# Designing an antibody Fv against CspA

The target is the bacterial cold shock-like protein CspA: MAQGTVKWFNDAKGFGFIEPEGGGDDVFAHFSAVQMEGFRTLKQGGRVSYELVQGPKGSLAQNIRPVGDGSGAETAAAESTTAAG

The starting Fv, numbered sequentially along each chain: VH: QVQLQQSGPRLVRPSQTLSLTCAISGDSVNTDIIIQSWIRQSPSRGLEWLGRTYLLGIFINDYAVSVKSRITVNPDTSRNQFTLQLNSVTPEDTALYYCARINLIIEGNKIRDSHYWGQGTLVTVSS VL: QSALTQPASVSGSPGQSITISCTGTSSDIRFSDSVNWYQQHPDKAPKVLLYEVNKRQSGVSSRFSGSKSGNTASLTISGLQAEDQADYHCSSMLSQDYIVFGGGTKLTVL

Predicted structure:
Amino acid sequence: MAQGTVKWFNDAKGFGFIEPEGGGDDVFAHFSAVQMEGFRTLKQGGRVSYELVQGPKGSLAQNIRPVGDGSGAETAAAESTTAAG
Amino acid sequence: QVQLQQSGPRLVRPSQTLSLTCAISGDSVNTDIIIQSWIRQSPSRGLEWLGRTYLLGIFINDYAVSVKSRITVNPDTSRNQFTLQLNSVTPEDTALYYCARINLIIEGNKIRDSHYWGQGTLVTVSS
Amino acid sequence: QSALTQPASVSGSPGQSITISCTGTSSDIRFSDSVNWYQQHPDKAPKVLLYEVNKRQSGVSSRFSGSKSGNTASLTISGLQAEDQADYHCSSMLSQDYIVFGGGTKLTVL
Repeated sequence: MAQGTVKWFNDAKGFGFIEPEGGGDDVFAHFSAVQMEGFRTLKQGGRVSYELVQGPKGSLAQNIRPVGDGSGAETAAAESTTAAG
Repeated sequence: QVQLQQSGPRLVRPSQTLSLTCAISGDSVNTDIIIQSWIRQSPSRGLEWLGRTYLLGIFINDYAVSVKSRITVNPDTSRNQFTLQLNSVTPEDTALYYCARINLIIEGNKIRDSHYWGQGTLVTVSS
Repeated sequence: QSALTQPASVSGSPGQSITISCTGTSSDIRFSDSVNWYQQHPDKAPKVLLYEVNKRQSGVSSRFSGSKSGNTASLTISGLQAEDQADYHCSSMLSQDYIVFGGGTKLTVL
């Protein structure tokens, strides 16, 4: 799992780019790779975790998840996420 | 000046595979992202989007639910063209088929689109 | 039945302004942000006029403009000319992975 910051995401086109933590080329992010319910999007400047995949013309992100969304039941949610994983 | 030229058979028998080719000429090398699509038009259904392929690093496809079990869109970047294959056709697939291309140029945090359509190919599905 | 509703026809005189509407039934209001407008003359392929509601494709006259309010997008043609007589279509997302077209509007220039 890699981490990065959302450079931008265009809702009308359904894609955007992530700037990898530690540098490197921008990583393509398609809405279908975003793990959330409802309208799948990313917020500019938001932190995300993702799986880096190398394609023939560049890097893309899969299994994209926002980082740092906390709750009062974070420990229980983490165990539930692992069991679902 | 980008132009899309379509080719393929105009008559296909039921249960066979419809195959169409879209050749791109005059394309600029300054395009950051390419989206290539197929659309068809008939009197009964009007314009109907069939599917698209994103070309950046890898190919990502989205297909219309009504055809996704039968459709494949194949890019061929070495020949600067892309194809539509629609399996198991019926007379309801009779339509005017268009290919389309969107060139996306990223300028800072803004995207500029250039949209191109082919001339159309009338395909009749009949015995 | 299209998920985008357009009037079947609209008419105007040379020099007037006319507006063509495109109304969606989507529950997600962000779908109207993806509206494109197309002009189609008889026996010709559609030509994109506007994308993302109000962005003009290069080479398209500034007489064509677009707007939206809620689930309705509008194409406005100012300074109507005889060559504007054509069919006009809209498209938009129905969902993030599915695009739909409106039924089309025939514009007659009187």

All structures and outcomes here are computed predictions, untested by experiment.

## The aromatic face and Lys13

Step 1, heavy-chain I33V+Y54N, ranks far lower than the starting design, which remains the template. Heavy-chain Val33 keeps target Phe15 but loses Phe17 and Phe28. Heavy-chain Tyr54 lay against target Phe15 and His30 and hydrogen-bonded to the Lys13 backbone, whereas asparagine only grazes His30. Together, the smaller side chains probably leave this aromatic surface poorly covered.

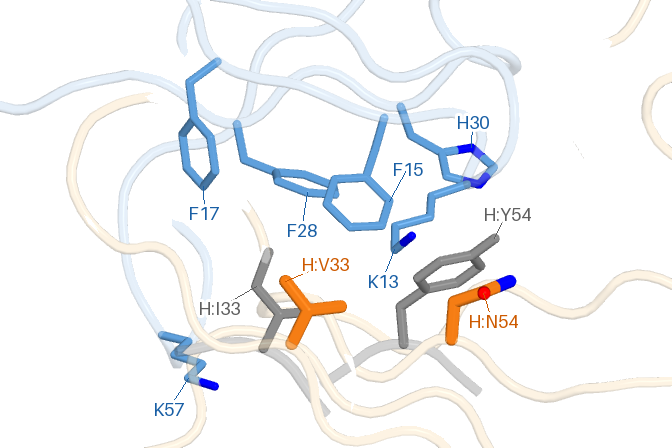
Heavy-chain I33V+Y54N near Phe15, Phe17, Phe28 and His30, with old side chains gray, new ones orange and target residues blue. In every panel, a dashed line is a polar contact in that particular model; only those that persist from model to model count as bonds in the text.

Step 2 combines heavy-chain G108E with light-chain D28I+E52R, for a large predicted loss. The first two positions had only glancing contacts, but light-chain Glu52 formed a salt bridge with target Lys13 that arginine cannot replace. That charge reversal is the likeliest cause, though the shifted pose also loses packing on target Phe15 and Phe39.

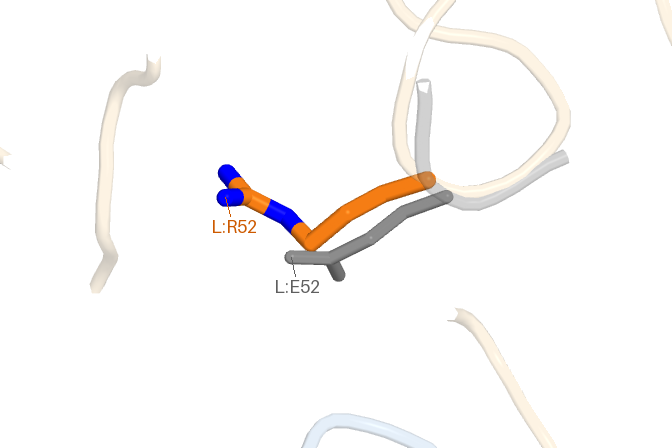
Light-chain E52R, with the old binder laid onto the new pose.

In step 3, heavy-chain I60D with light-chain D28R+D97Q ranks about level and is not kept. Heavy-chain residue 60 leaves target His30, and light-chain residue 97 leaves target Phe31. The binder resettles with heavy-chain Phe59 against target Phe28 and His30, which may compensate.

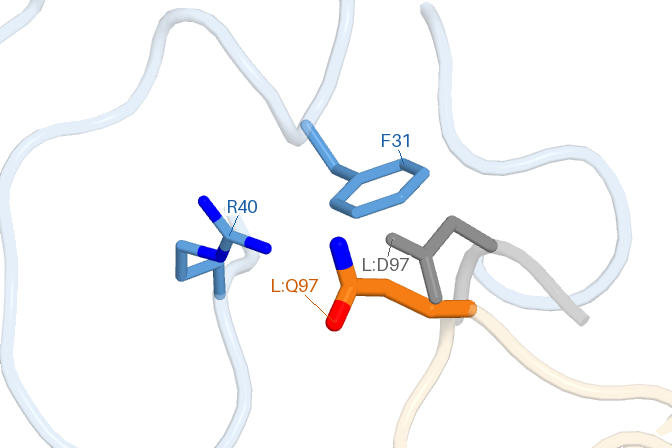
Light-chain D97Q with target Phe31 and Arg40.

Step 4, heavy-chain I60V+L104G with light-chain F31L, comes out behind. Valine still meets target His30, but glycine gives up Lys13 and Phe15, and the new light-chain leucine misses target Phe39. Either loss could matter, as could a floppier CDR-H3.

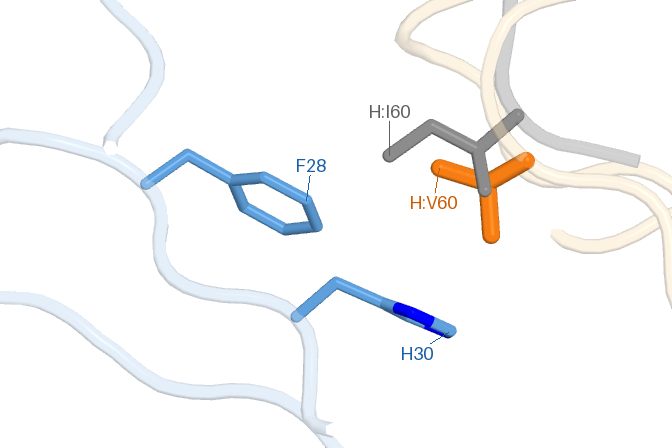
Heavy-chain I60V with target Phe28 and His30.

With heavy-chain R52G+I111M in step 5, predicted binding is much weaker. The arginine only brushed target Phe31, while the isoleucine sat against Trp8, Asn10 and Lys13. The variant cannot be placed reliably, so there are no new contacts to explain the drop.

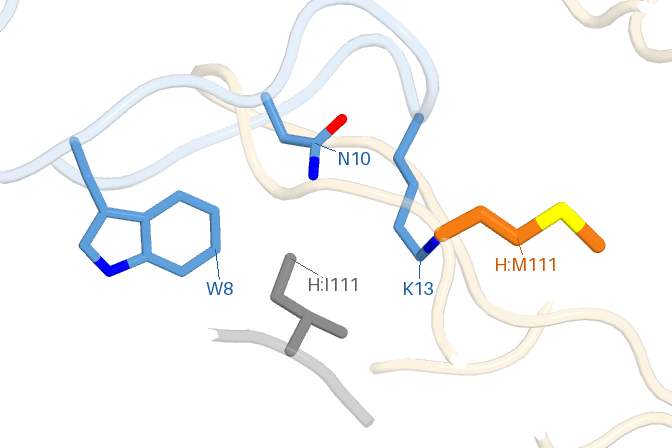
Heavy-chain I111M laid onto the template's pose, near target Trp8, Asn10 and Lys13.

## CDR-H2 and CDR-L3

Step 6, heavy-chain G57P with light-chain Q96N, ranks higher and becomes the template. Where glycine hardly reached the target, proline rests on its Phe28 and Lys57, and heavy-chain Ile58 takes over the Phe28 contact from Leu56. Light-chain Asn96 preserves glutamine's contacts with target Phe31, Phe39 and Arg40, including the backbone hydrogen bond. Proline plausibly adds nonpolar surface and stiffens the loop, but neither mutation is tested alone.

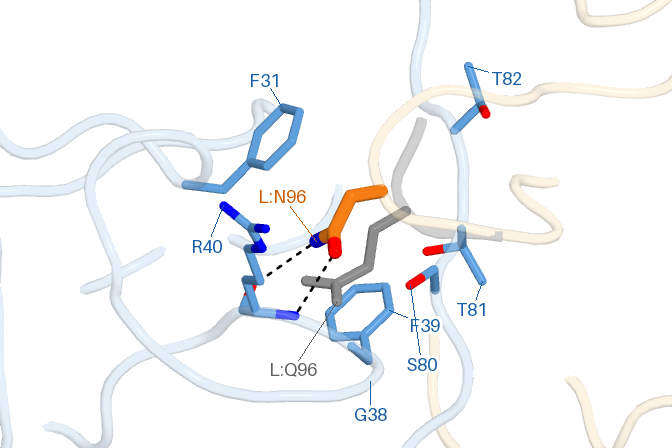
Light-chain Q96N near target Phe31, Phe39 and Arg40, with the old binder laid onto the new pose.

Step 7 tries heavy-chain L104Y with light-chain M93L+D97T and gives a predicted loss. Tyrosine keeps leucine's contacts with target Lys13 and Phe15. Light-chain Leu93 holds target Phe39 but lets go of Asp11 and Ala12, perhaps because it lacks methionine's reach.

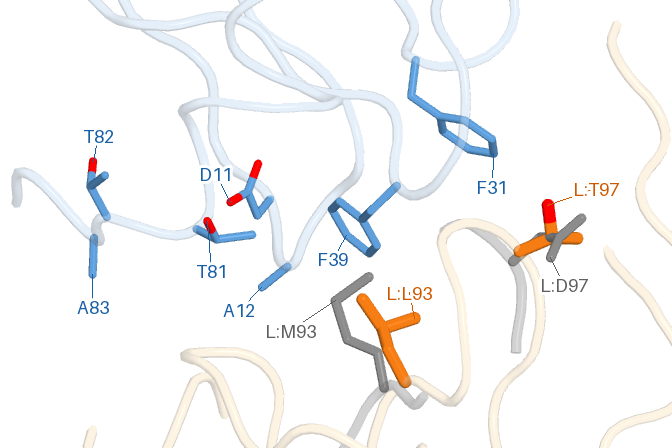
Light-chain M93L+D97T with target Asp11, Ala12, Phe31 and Phe39.

Heavy-chain Y54F with light-chain N36D+L94F, step 8, falls far behind in the prediction. Phenylalanine covers target Phe15, Phe28 and His30 but drops the hydrogen bond to Lys13, and light-chain Glu52 loses its bond to target Asn10. Neither mutated light-chain position holds a target contact, so they may act through the Fv's own structure.

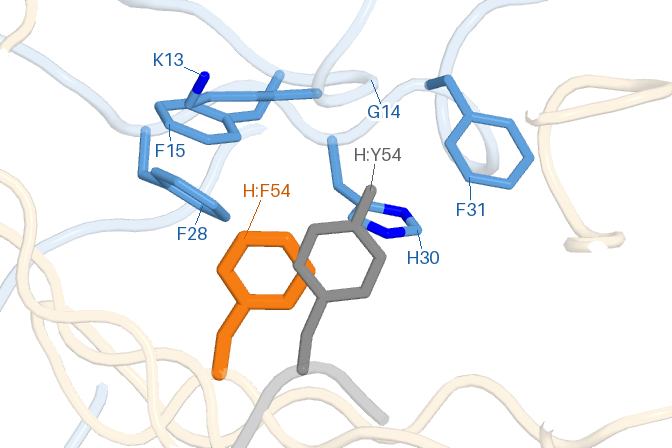
Heavy-chain Y54F with target Lys13, Phe15, Phe28 and His30.

Step 9, heavy-chain Y54W+L104Y with light-chain D33N, is a predicted gain and is carried forward. The broad tryptophan ring spans target Phe15 and His30, and heavy-chain Ile106 now reaches that phenylalanine too. Contacts at the other mutated positions are unchanged. Tryptophan also lacks the bond to target Lys13, so that loss alone is unlikely to explain step 8.

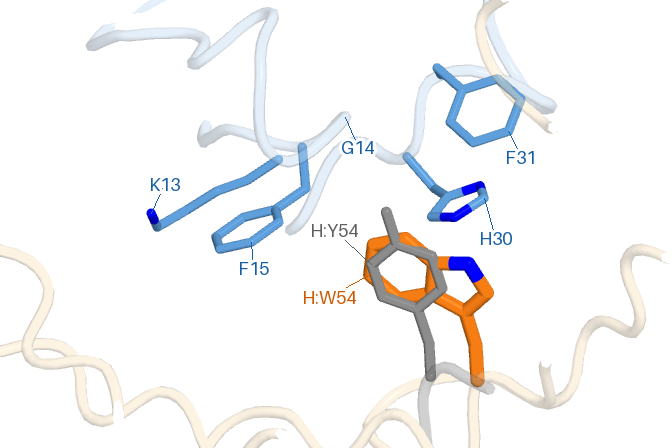
Heavy-chain Y54W with target Lys13, Phe15 and His30.

## Around target Phe15 and Phe31

In step 10, heavy-chain I33Y+R52H+I106V ranks far lower. Tyrosine loses target Phe28, valine loses Phe17, and histidine makes no lasting contact. Heavy-chain Trp54 also comes off target Phe15 and His30, suggesting disrupted central packing that a new salt bridge to target Lys57 cannot offset.

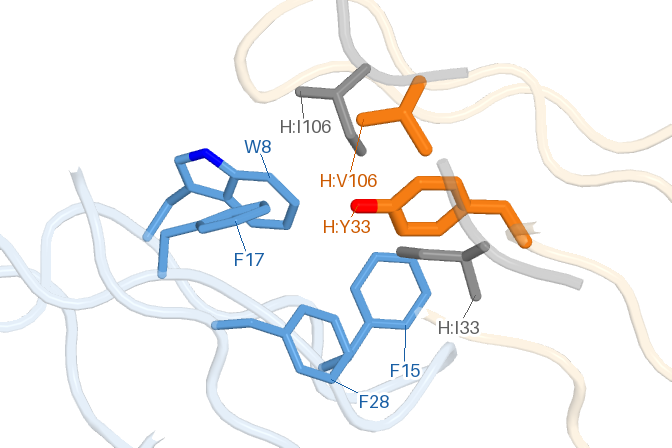
Heavy-chain I33Y+I106V with target Trp8, Phe15, Phe17 and Phe28.

Step 11, heavy-chain I60V+Y104A, leaves predicted binding about the same, and the template stands. Valine again retains target His30, while alanine loses Phe15 and scarcely reaches Lys13. A large side chain at heavy-chain 104 thus looks dispensable, possibly because neighboring residues gain contacts with target Trp8 and Asn10.

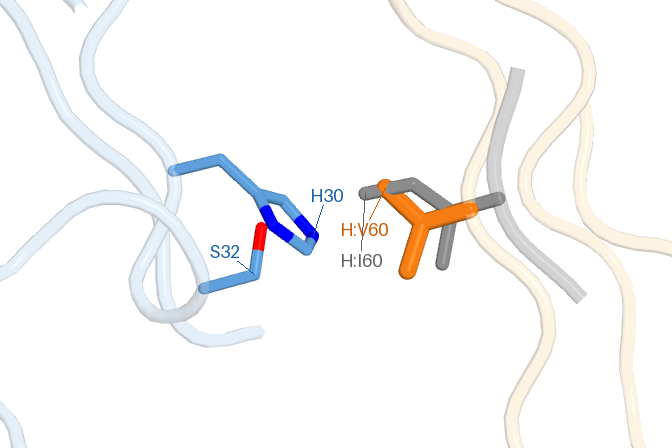
Heavy-chain I60V with target His30 and Ser32.

Step 12 pairs heavy-chain N30E with light-chain D97F and comes out far behind. The glutamate stays off the target. Aspartate met only target Phe31, while phenylalanine adds Gly14 and Phe39, but light-chain Met93 and Asn96 lose their hold on target Phe39 and Phe31, respectively. The ring may be crowding out its neighbors.

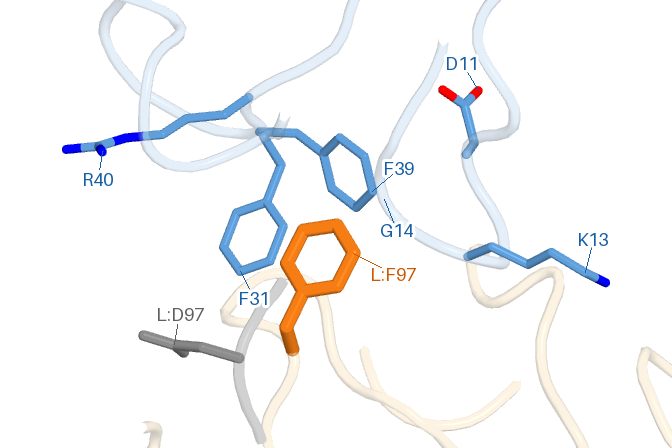
Light-chain D97F with target Gly14, Phe31 and Phe39.

## The target's Trp8 and Lys57 edges

Step 13, heavy-chain I33V+N109Y+I111V, comes out ahead and is the new template. Asparagine only skimmed target Lys7, but tyrosine lies against both Lys7 and Trp8, and the heavy-chain Gly108 backbone gains a hydrogen bond to that tryptophan. This plausibly outweighs heavy-chain Val33 losing target Phe28 and heavy-chain Val111 losing target Phe15. Since I33V is tolerated here, Y54N becomes the stronger suspect in step 1.

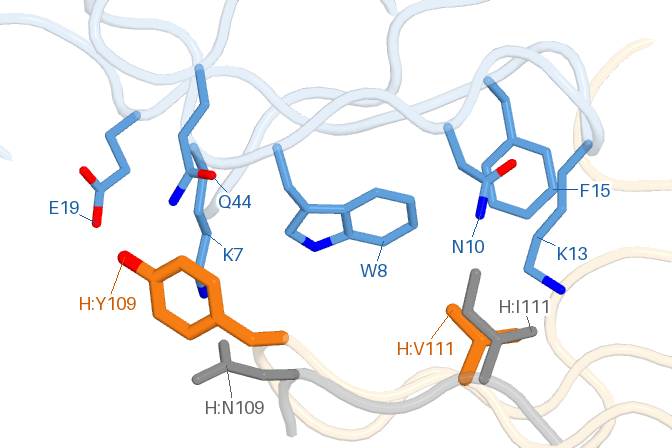
Heavy-chain N109Y+I111V with target Lys7, Trp8 and Lys13.

Heavy-chain V29G+L56K with light-chain S32L, step 14, roughly ties with the template and is not adopted. Like the leucine it replaces, lysine touches target Lys57, now putting two positive charges close together. The other mutated positions stay off the target. Renewed packing of light-chain Phe31 on target Phe39 may balance the repulsion.

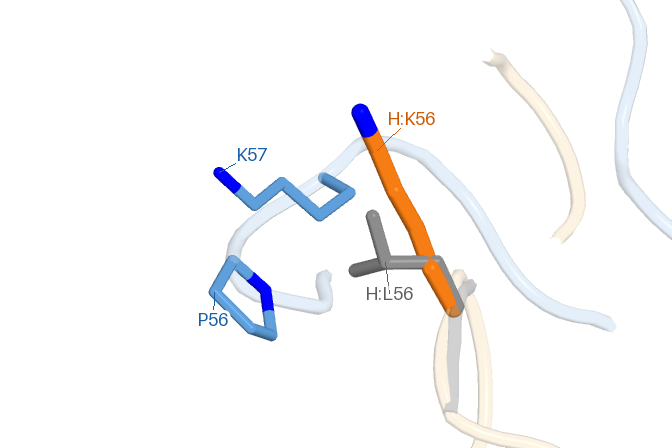
Heavy-chain L56K with target Pro56 and Lys57.

## CDR-H1 and the light-chain loops

Step 15, heavy-chain D32Q+V33M with light-chain S34F, brings a large predicted loss. It removes a salt bridge to target Lys57 and enlarges the side chains facing target Phe15 and Ala12. Crowding is conceivable, but the pose is too uncertain to tell.

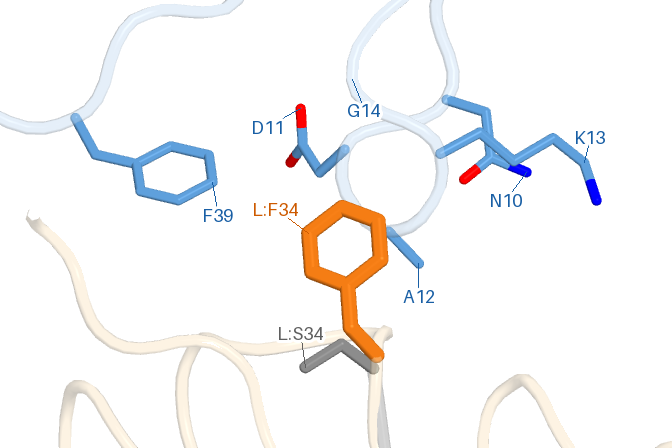
Light-chain S34F laid onto the template's pose, near target Ala12 and Lys13.

With heavy-chain V33I+P57Q and light-chain D97V in step 16, predicted binding is weaker. Isoleucine regains target Phe28 and valine keeps Phe31. Glutamine also touches target Phe28 but loses proline's contacts with Lys57 and Leu60, supporting the idea that the compact ring suits this spot.

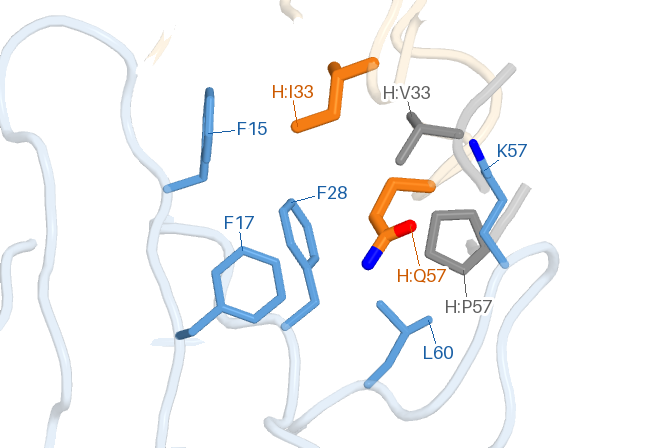
Heavy-chain V33I+P57Q with target Phe15, Phe28, Lys57 and Leu60.

Step 17, light-chain S95G+N96W+D97K, ranks much lower. Tryptophan reaches more of the target than asparagine did and moves the backbone hydrogen bond from target Arg40 to Asp11. In the altered pose, light-chain Met93 leaves target Ala12 and Phe39, and light-chain Glu52 loses its bond to target Asn10. Bulk in this loop again seems to cost neighboring contacts.

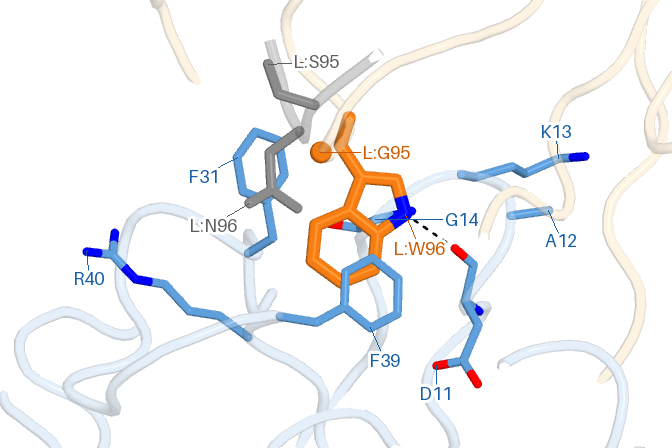
Light-chain S95G+N96W near target Asp11, Phe31, Phe39 and Arg40, with the old binder laid onto the new pose.

## The whole interface

The best design, from step 13, ranks far higher than the start. It carries heavy-chain I33V+Y54W+G57P+L104Y+N109Y+I111V and light-chain D33N+Q96N.

Its sequence: VH: QVQLQQSGPRLVRPSQTLSLTCAISGDSVNTDVIIQSWIRQSPSRGLEWLGRTWLLPIFINDYAVSVKSRITVNPDTSRNQFTLQLNSVTPEDTALYYCARINYIIEGYKVRDSHYWGQGTLVTVSS VL: QSALTQPASVSGSPGQSITISCTGTSSDIRFSNSVNWYQQHPDKAPKVLLYEVNKRQSGVSSRFSGSKSGNTASLTISGLQAEDQADYHCSSMLSNDYIVFGGGTKLTVL

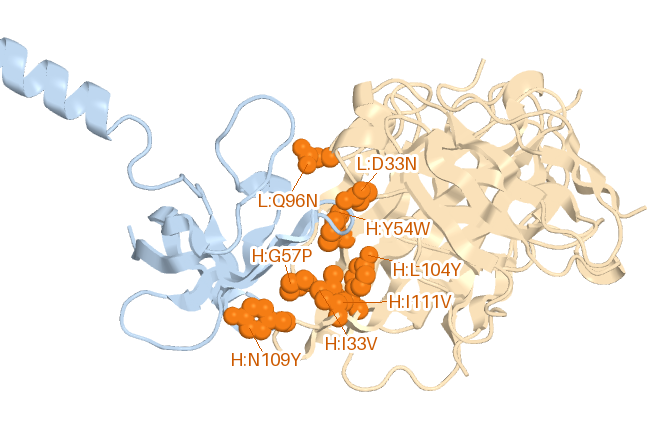
The final complex, with the target pale blue, the binder pale orange and changed side chains as orange spheres.

The predictions favor nonpolar cover for CspA's aromatic face, although the mutations come in groups and individual roles are inferred. Heavy-chain Trp54 and Tyr109 supply broad rings for target Phe15, His30 and Trp8, while heavy-chain Pro57 fits against target Phe28. Branched aliphatic residues suit heavy-chain 33, 106 and 111, and heavy-chain 60 and 104 look more forgiving.

Around this center, the favored design meets target Lys13 with heavy-chain Asp113 and light-chain Glu52, and target Lys57 with heavy-chain Asp32. Flexible light-chain Met93 and small, polar Asn96 hold the target's Phe39 loop. The predictions argue against removing those acidic partners, placing a small polar residue at heavy-chain 54, or adding aromatic bulk at heavy-chain 33 or light-chain 34, 96 and 97.